# A helical minibinder against a mitochondrial import inner membrane translocase subunit

A phenylalanine stands out on the target's helical surface, flanked by methionines and touched by both of the binder's interface helices. The target is a mitochondrial import inner membrane translocase subunit from Sordariomycetes fungi, possibly a single domain of it, and the binder is a 91-residue miniprotein. All structures and outcomes here are computed predictions, and nothing has been measured.

Target sequence: MSFPGLSATEQRQLEERLNGFQMKQMMGFFTTMVENCFTACVNDFNSKALSSRENGCITRCVMKTYTAQNRISDRFQEINQTQLSNMQQQ

Starting binder: PPPLSPAELRELNRSRALAAAIKLFAEVFMKLVKEQMKGDPEAFKRFRKYFKRDIRAQLRALPVLPEETEANLAELDAIFAGLAGPGDDDD

Structure prediction before any mutation:
């Protein structure tokens, strides 16, 4: 990604800040997903280990949450591609 | 030292269960991200290193036994080693 009007040093600094922000957003998403799925799936703390049922519940919850997030991102990317194609038309 | 109360044991077991969940989440999540980022292996490598560091810190913060913390960190390190491709560094 390139930002016209910036020096090479300024462009590198901006890219580093944007990458750092994106990584923090992904970690926030991960942390929220863990909290939601753990709370939904694990209710009994009489044992020191997760049961096979609890492990399966968590795995399904992660897959559903990640898939839903990707569908939203894919939809947004499709809209952007349509707009770019329209702009490329004469 | 006195044995843990039932409430204290439940809280310890909750922390143990959360550590197990975090490791499972990290493994599943990173496999999904690896597949999604297969077109940009350098970006995946940067994210993998950042994510591993953050998850290690989360596991360290959980109030479980010290030997259990060390076991959790060792297991997490093994999970992330399995995500590295040929020629990926830990150099």
């Amino acid at each position: 990604m390139s930002f016209p009007g910036l020096s090479a040093t300024e462009q590198r600094q901006l890219e580093e800040r944007l990458n750092g922000f994106q990584m923090k957003q992904m970690m926030g998403f991960f942390t929220t997903m863990v909290e939601n799925c753990f709370t939904a799936c694990v209710n009994d703390f009489n044992s020191k280990a997760l049961s096979s049922r609890e492990n399966g519940c968590i795995t399904r919850c992660v897959m559903k949450t990640y898939t839903a997030q990707n569908r939203i991102s894919d939809r947004f990317q499709e809209i952007n591609q349509t707009q770019l194609s329209n702009m490329q038309q004469q | 030292p006195p044995p843990l109360s039932p409430a204290e044991l439940r809280e310890l077991n909750r922390s143990r269960a959360l550590a197990a969940a975090i490791k499972l989440f990290a493994e599943v999540f990173m496999k999904l991200v690896k597949e999604q980022m297969k077109g940009d292996p350098e970006a995946f490598k940067r994210f993998r290193k950042y994510f591993k560091r953050d998850i290690r810190a989360q596991l360290r913060a959980l109030p479980v036994l010290p030997e259990e913390t060390e076991a959790n960190l060792a297991e997490l390190d093994a999970i992330f080693a399995g995500l590295a491709g040929p020629g990926d560094d830990d150099d």

That phenylalanine is target F30. Binder helix 1 runs from a target loop carrying F45 and L50, past F38 and F30, to Y66. Binder helix 2 covers target M23, M26 and M27. Each mutant is built on the current lead, the best design so far, and compared with it.

## F51->M

Binder F51, on helix 2, rests against target M27 and F30. Methionine here is predicted to strengthen binding, and the mutant becomes the current lead.

M51 keeps both partners. Binder A26 now reaches target F30, binder I55 meets target M27, and binder Q58 hydrogen-bonds to target T31, while helix 1 gives up some contact with target I58 and M33. A slimmer side chain may let the helices settle more closely than the rigid ring allows.

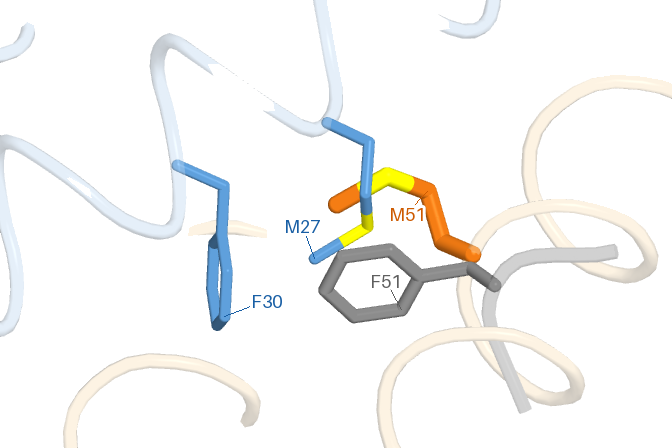
F51->M beside target M27 and F30, with the old side chain in gray, the new one in orange and target residues in blue. Here and below, any dashes link polar atoms that lie close in one sampled model; the description keeps to bonds found in a majority of the models.

## R46->E

On helix 2, binder R46 only grazes target M23. Reversing its charge leaves predicted binding about the same, so the current lead stands.

E46 is just as peripheral, and binder I55 loses touch with target M27. Charge probably matters little at the rim of this nonpolar patch.

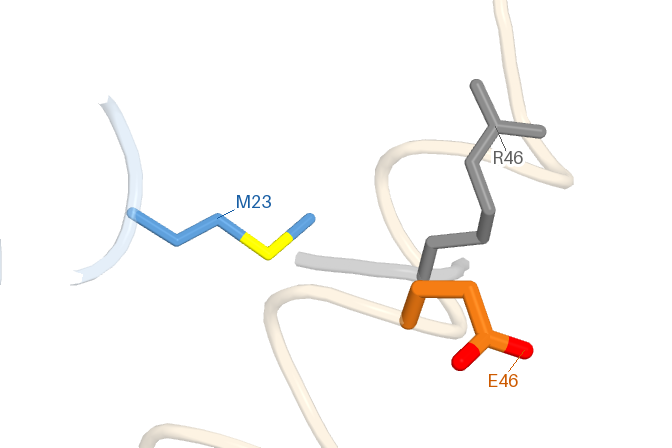
R46->E near target M23.

## L32->Y

Binder L32, on helix 1, lies against target M63 and Y66, and its backbone hydrogen-bonds to Y66. The tyrosine mutant underperforms in silico and is set aside.

Y32 touches the same residues but loses the backbone bond. Hydrogen bonds from binder Q36 to target Y66 and N70 also disappear, as does the one from binder Q58 to target T31. The larger ring may push these polar partners out of alignment.

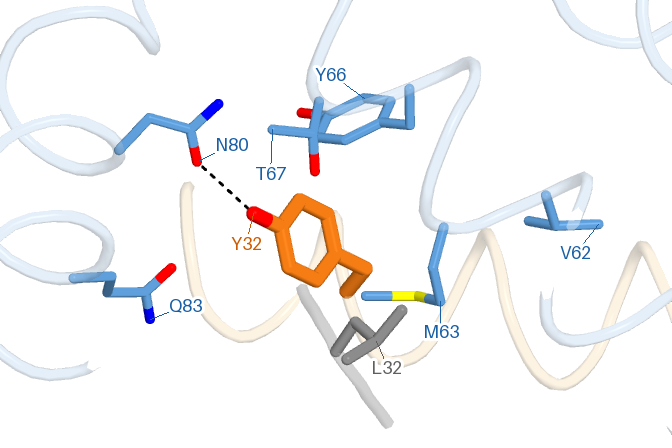
L32->Y with target residues including V62, M63, Y66 and T67.

## D54->K

Binder D54 places a short, acidic side chain from helix 2 against target M27. With lysine, the design is predicted to bind better and takes over as the current lead.

K54 still contacts target M27, which binder Q58 now touches too. Lysine's long hydrocarbon stem plausibly suits methionine better than a carboxylate held close to the backbone. No salt bridge to the target appears.

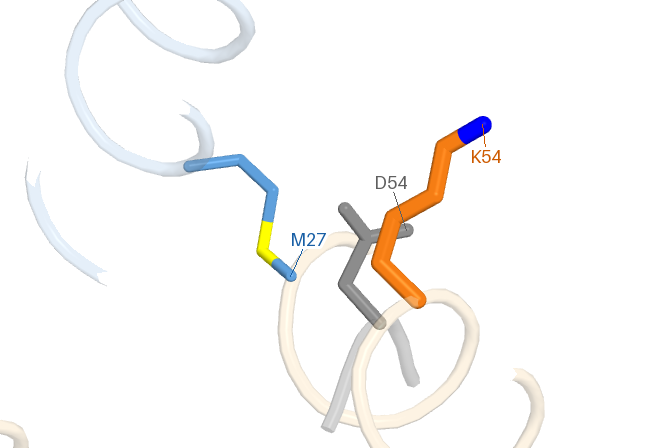
D54->K next to target M27.

## F29->R

Binder F29 reaches from helix 1 into a cluster formed by the target's M26, F29, F30 and Y66. Arginine is predicted to weaken binding greatly and is not kept.

R29 merely brushes target M26, and the binder shifts position, losing contacts with target F38, Y66 and M23. The likely cause is that a charged group is costly to bury in this oily cluster.

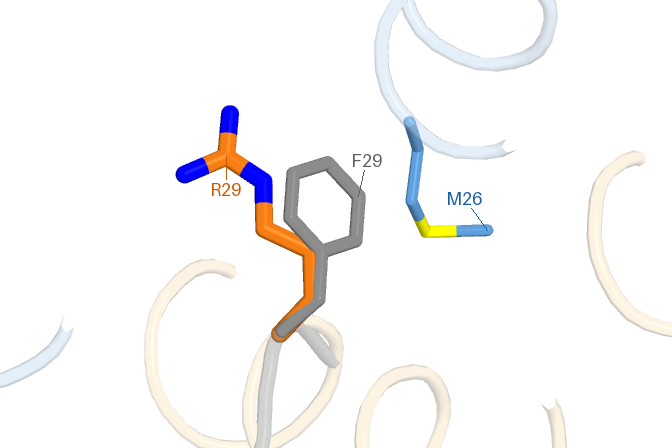
F29->R near target M26, with the old binder laid onto the new pose.

## Y50->V

The ring of binder Y50, on helix 2, covers target M23 and M27. The valine mutant is predicted to bind worse, so tyrosine stays.

V50 makes no lasting contact with the target, and a new contact between binder N13 and target K48 does not compensate. Valine is hydrophobic but seems too short to reach the methionines.

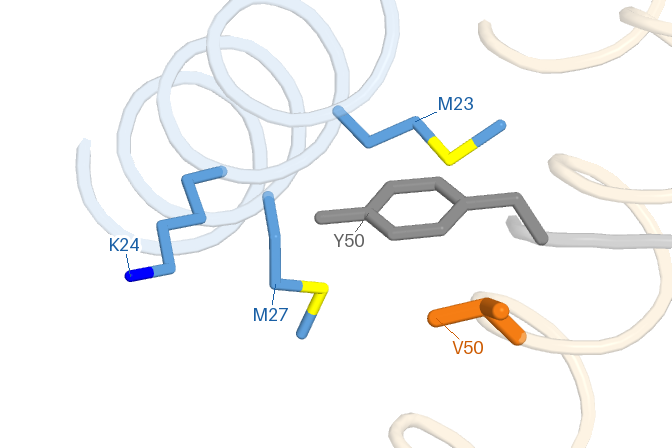
Y50->V facing target M23, K24 and M27.

## Q58->K

Binder Q58, on helix 2, touches target M27 and hydrogen-bonds to target T31. Lysine performs about equally in silico, and the current lead is unchanged.

K58 lies against both residues without the hydrogen bond. That bond may be worth little, since an exposed polar group can bond to water instead.

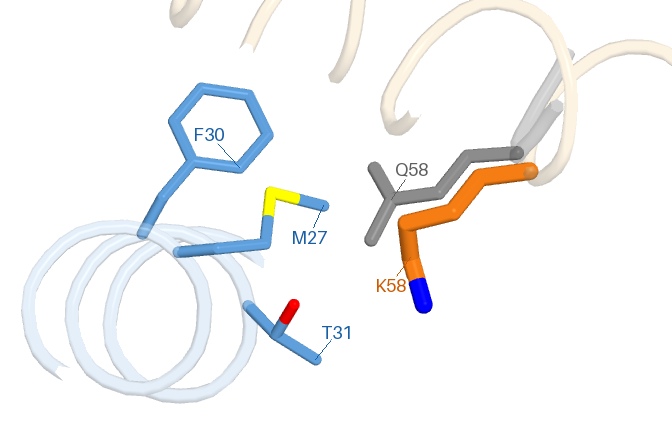
Q58->K with target M27, F30 and T31.

## L18->V

Binder L18, on helix 1, leans on target F38. Shortening it to valine makes no clear difference to predicted binding, and leucine is retained.

V18 still reaches target F38, although binder A21 no longer does. The position appears to tolerate a smaller, branched side chain.

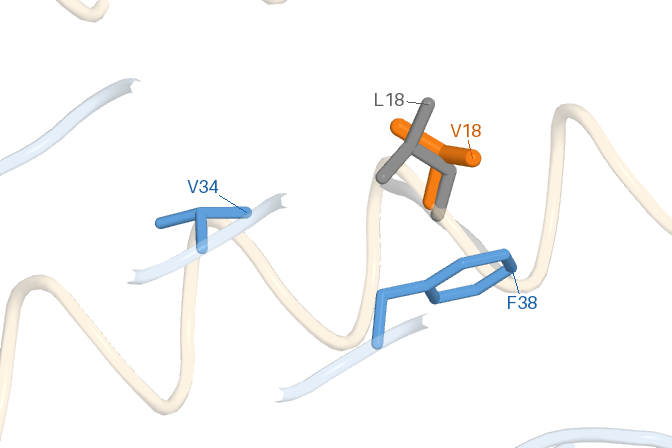
L18->V beside target V34 and F38.

## V33->L

Further along helix 1, binder V33 contacts target Y66. The leucine mutant is predicted to bind about as well as the current lead and is not adopted.

The backbone hydrogen bond to target Y66 moves from binder L32 to L33, and binder F47 gains contact with target Q22. This looks like an even exchange of interactions.

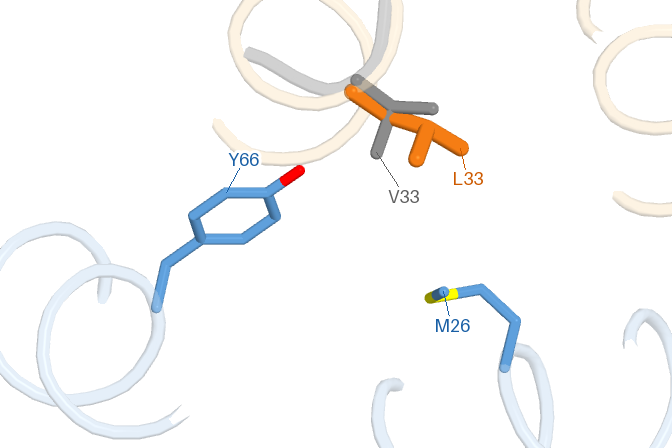
V33->L with target M26 and Y66.

## L18->G

This replacement removes the side chain that binder L18 sets against target F38. In silico the mutant roughly matches the current lead, which stays in place.

G18 hardly reaches target F38, and binder A21 loses its contact with that ring. Glycine also tends to destabilize helices, so its acceptance suggests that this leucine contributes little to the modelled interface.

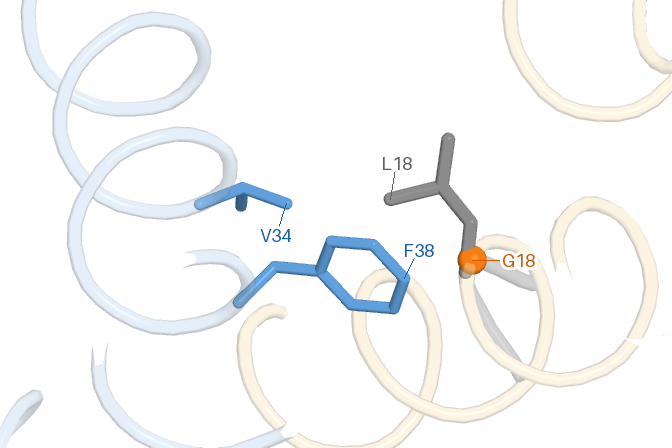
L18->G near target V34 and F38.

## Y50->F

Binder Y50 lies over target M23 and M27, and phenylalanine removes only its hydroxyl. Predicted binding is essentially unchanged, and the current lead keeps tyrosine.

F50 holds both methionines and also touches target K24. Set beside the valine mutant, this suggests that the ring's reach matters and the hydroxyl is dispensable.

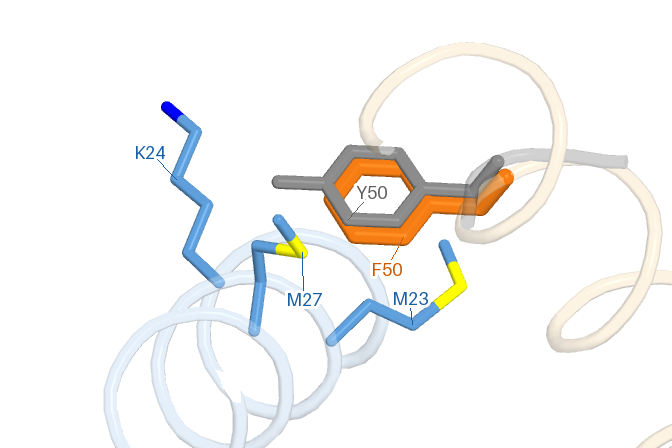
Y50->F alongside target M23, K24 and M27.

## F29->P

Here proline replaces the ring that binder F29 sets among target M26, F29, F30 and Y66. The mutant underperforms in silico and is dropped.

P29 touches only target V62. Binder A21 and A26 lose target F38 and F30, respectively, and binder L32 loses its backbone bond to target Y66. Proline may distort the helix, but it shares with arginine a simpler probable fault: neither fills the space of the ring.

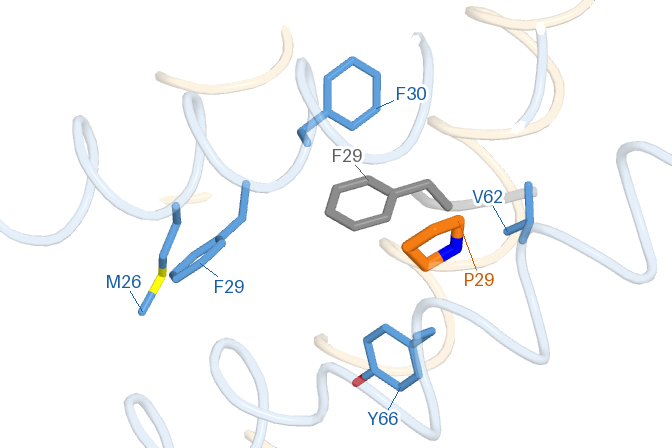
F29->P among target M26, F29, F30, V62 and Y66.

## A20->V

Binder A20, on helix 1, faces L50 in the target's loop. Enlarging it to valine is predicted to weaken binding, so alanine remains.

V20 touches the same leucine, and the contacts do not explain the result. Tight space or valine's lower helix propensity could be responsible.

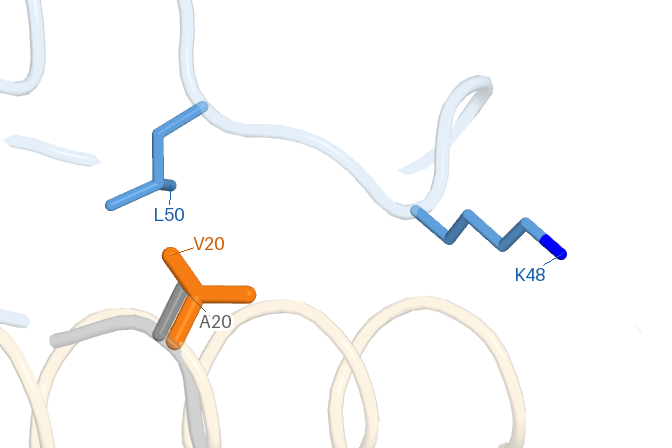
A20->V beside target K48 and L50.

## Q58->Y

Tyrosine replaces binder Q58, the neighbor of target M27 and hydrogen-bond partner of target T31. The mutant is predicted to bind neither better nor worse and is not carried forward.

Y58 lies against target F30 and T31, and binder I22 also gains contact with F30. Added nonpolar contact may offset what is lost, though the lysine result suggests that the position is simply permissive.

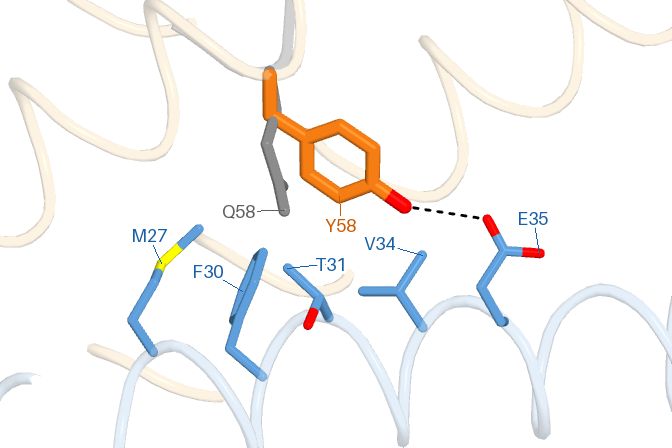
Q58->Y with target M27, F30, T31, V34 and E35.

## V33->Y

Binder V33, next to target Y66, is exchanged for a much larger aromatic residue. The computed outcome is about level with the current lead, so valine stays.

Y33 spans target M26 and Y66, while binder L32 loses its backbone bond to Y66. As with leucine, there seems to be room for bulk but no net reward for it.

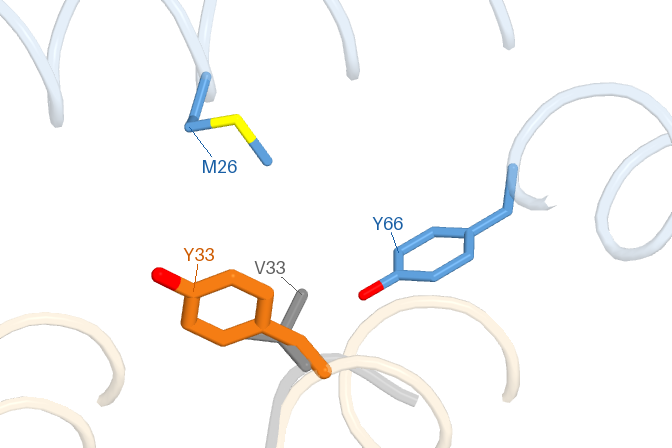
V33->Y near target M26 and Y66.

## M51->I

In the current lead, binder M51 contacts target M27 and F30. Isoleucine is predicted to bind similarly, and methionine is kept.

I51 touches only target M27, so direct contact with F30 seems unnecessary here. This fits the idea that the earlier gain comes from removing the phenyl ring more than from anything unique to methionine.

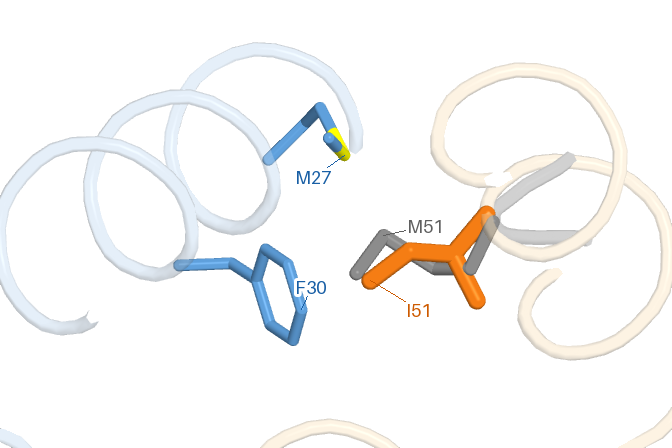
M51->I beside target M27 and F30.

## Q36->T

Binder Q36, near the end of helix 1, hydrogen-bonds to target Y66. Threonine has little effect on predicted binding, and the current lead holds.

T36 makes a hydrogen bond to the same tyrosine, so either polar residue can apparently fill the role.

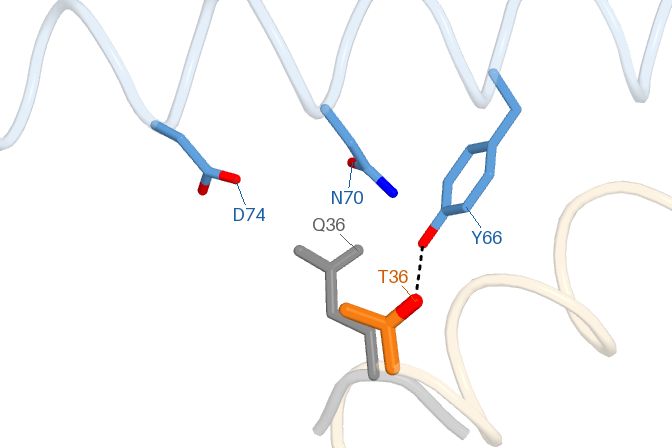
Q36->T with target Y66, N70 and D74.

## F25->A

Binder F25, in the middle of helix 1, contacts target F30, M33, V34, C37 and V62. Cut back to alanine, the mutant outperforms the current lead in silico and replaces it.

A25 touches only target F30, so its contacts alone do not account for the gain. The ring may be too bulky for this spot, and removing it may ease crowding between the helices. Touching many neighbors is not the same as fitting well among them.

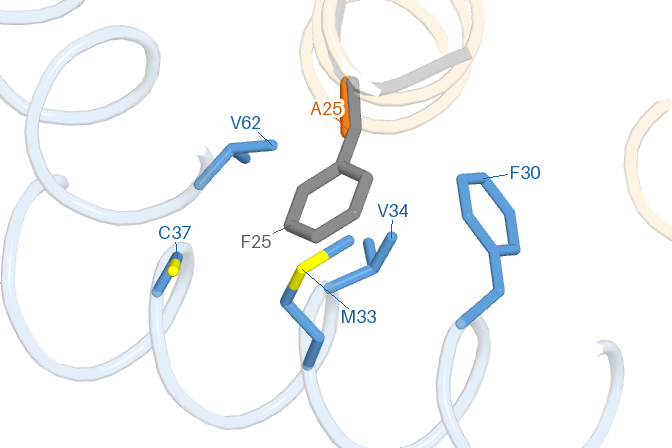
F25->A among target F30, M33, V34, C37 and V62.

## F25->A/F51->M/D54->K

The best design of the series carries F25->A/F51->M/D54->K and is predicted to bind far better than the start, with a confidently modelled interface.

Final binder: PPPLSPAELRELNRSRALAAAIKLAAEVFMKLVKEQMKGDPEAFKRFRKYMKRKIRAQLRALPVLPEETEANLAELDAIFAGLAGPGDDDD

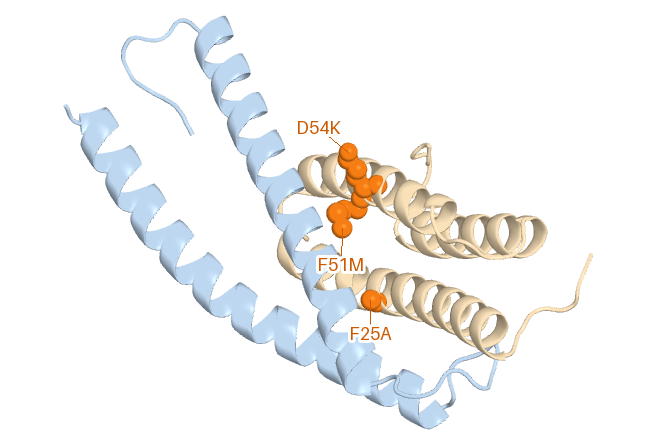
The final complex, with the target in pale blue, the binder in pale orange and the side chains of F25->A/F51->M/D54->K as orange spheres.

## What this target wants from a binder

The predictions favor a largely nonpolar face with rings in selected places. Binder position 29 wants phenylalanine for the cluster around target F30 and Y66, and position 50 wants tyrosine or phenylalanine over target M23 and M27. Elsewhere on the binder, less bulk is favored: alanine at 20 and 25, leucine over tyrosine at 32, and methionine or isoleucine at 51. At binder position 54, lysine is preferred to aspartate beside target M27.

Binder positions 18, 33, 36, 46 and 58 tolerate the replacements tried. Binder N13, R14 and A17 meet target F45, and binder L24 and V28 line the helix bearing target I58 and V62, but their preferences are untested.

The predictions argue against arginine or proline at binder position 29, a short side chain at 50, valine at 20, and large rings at 25, 32 and 51.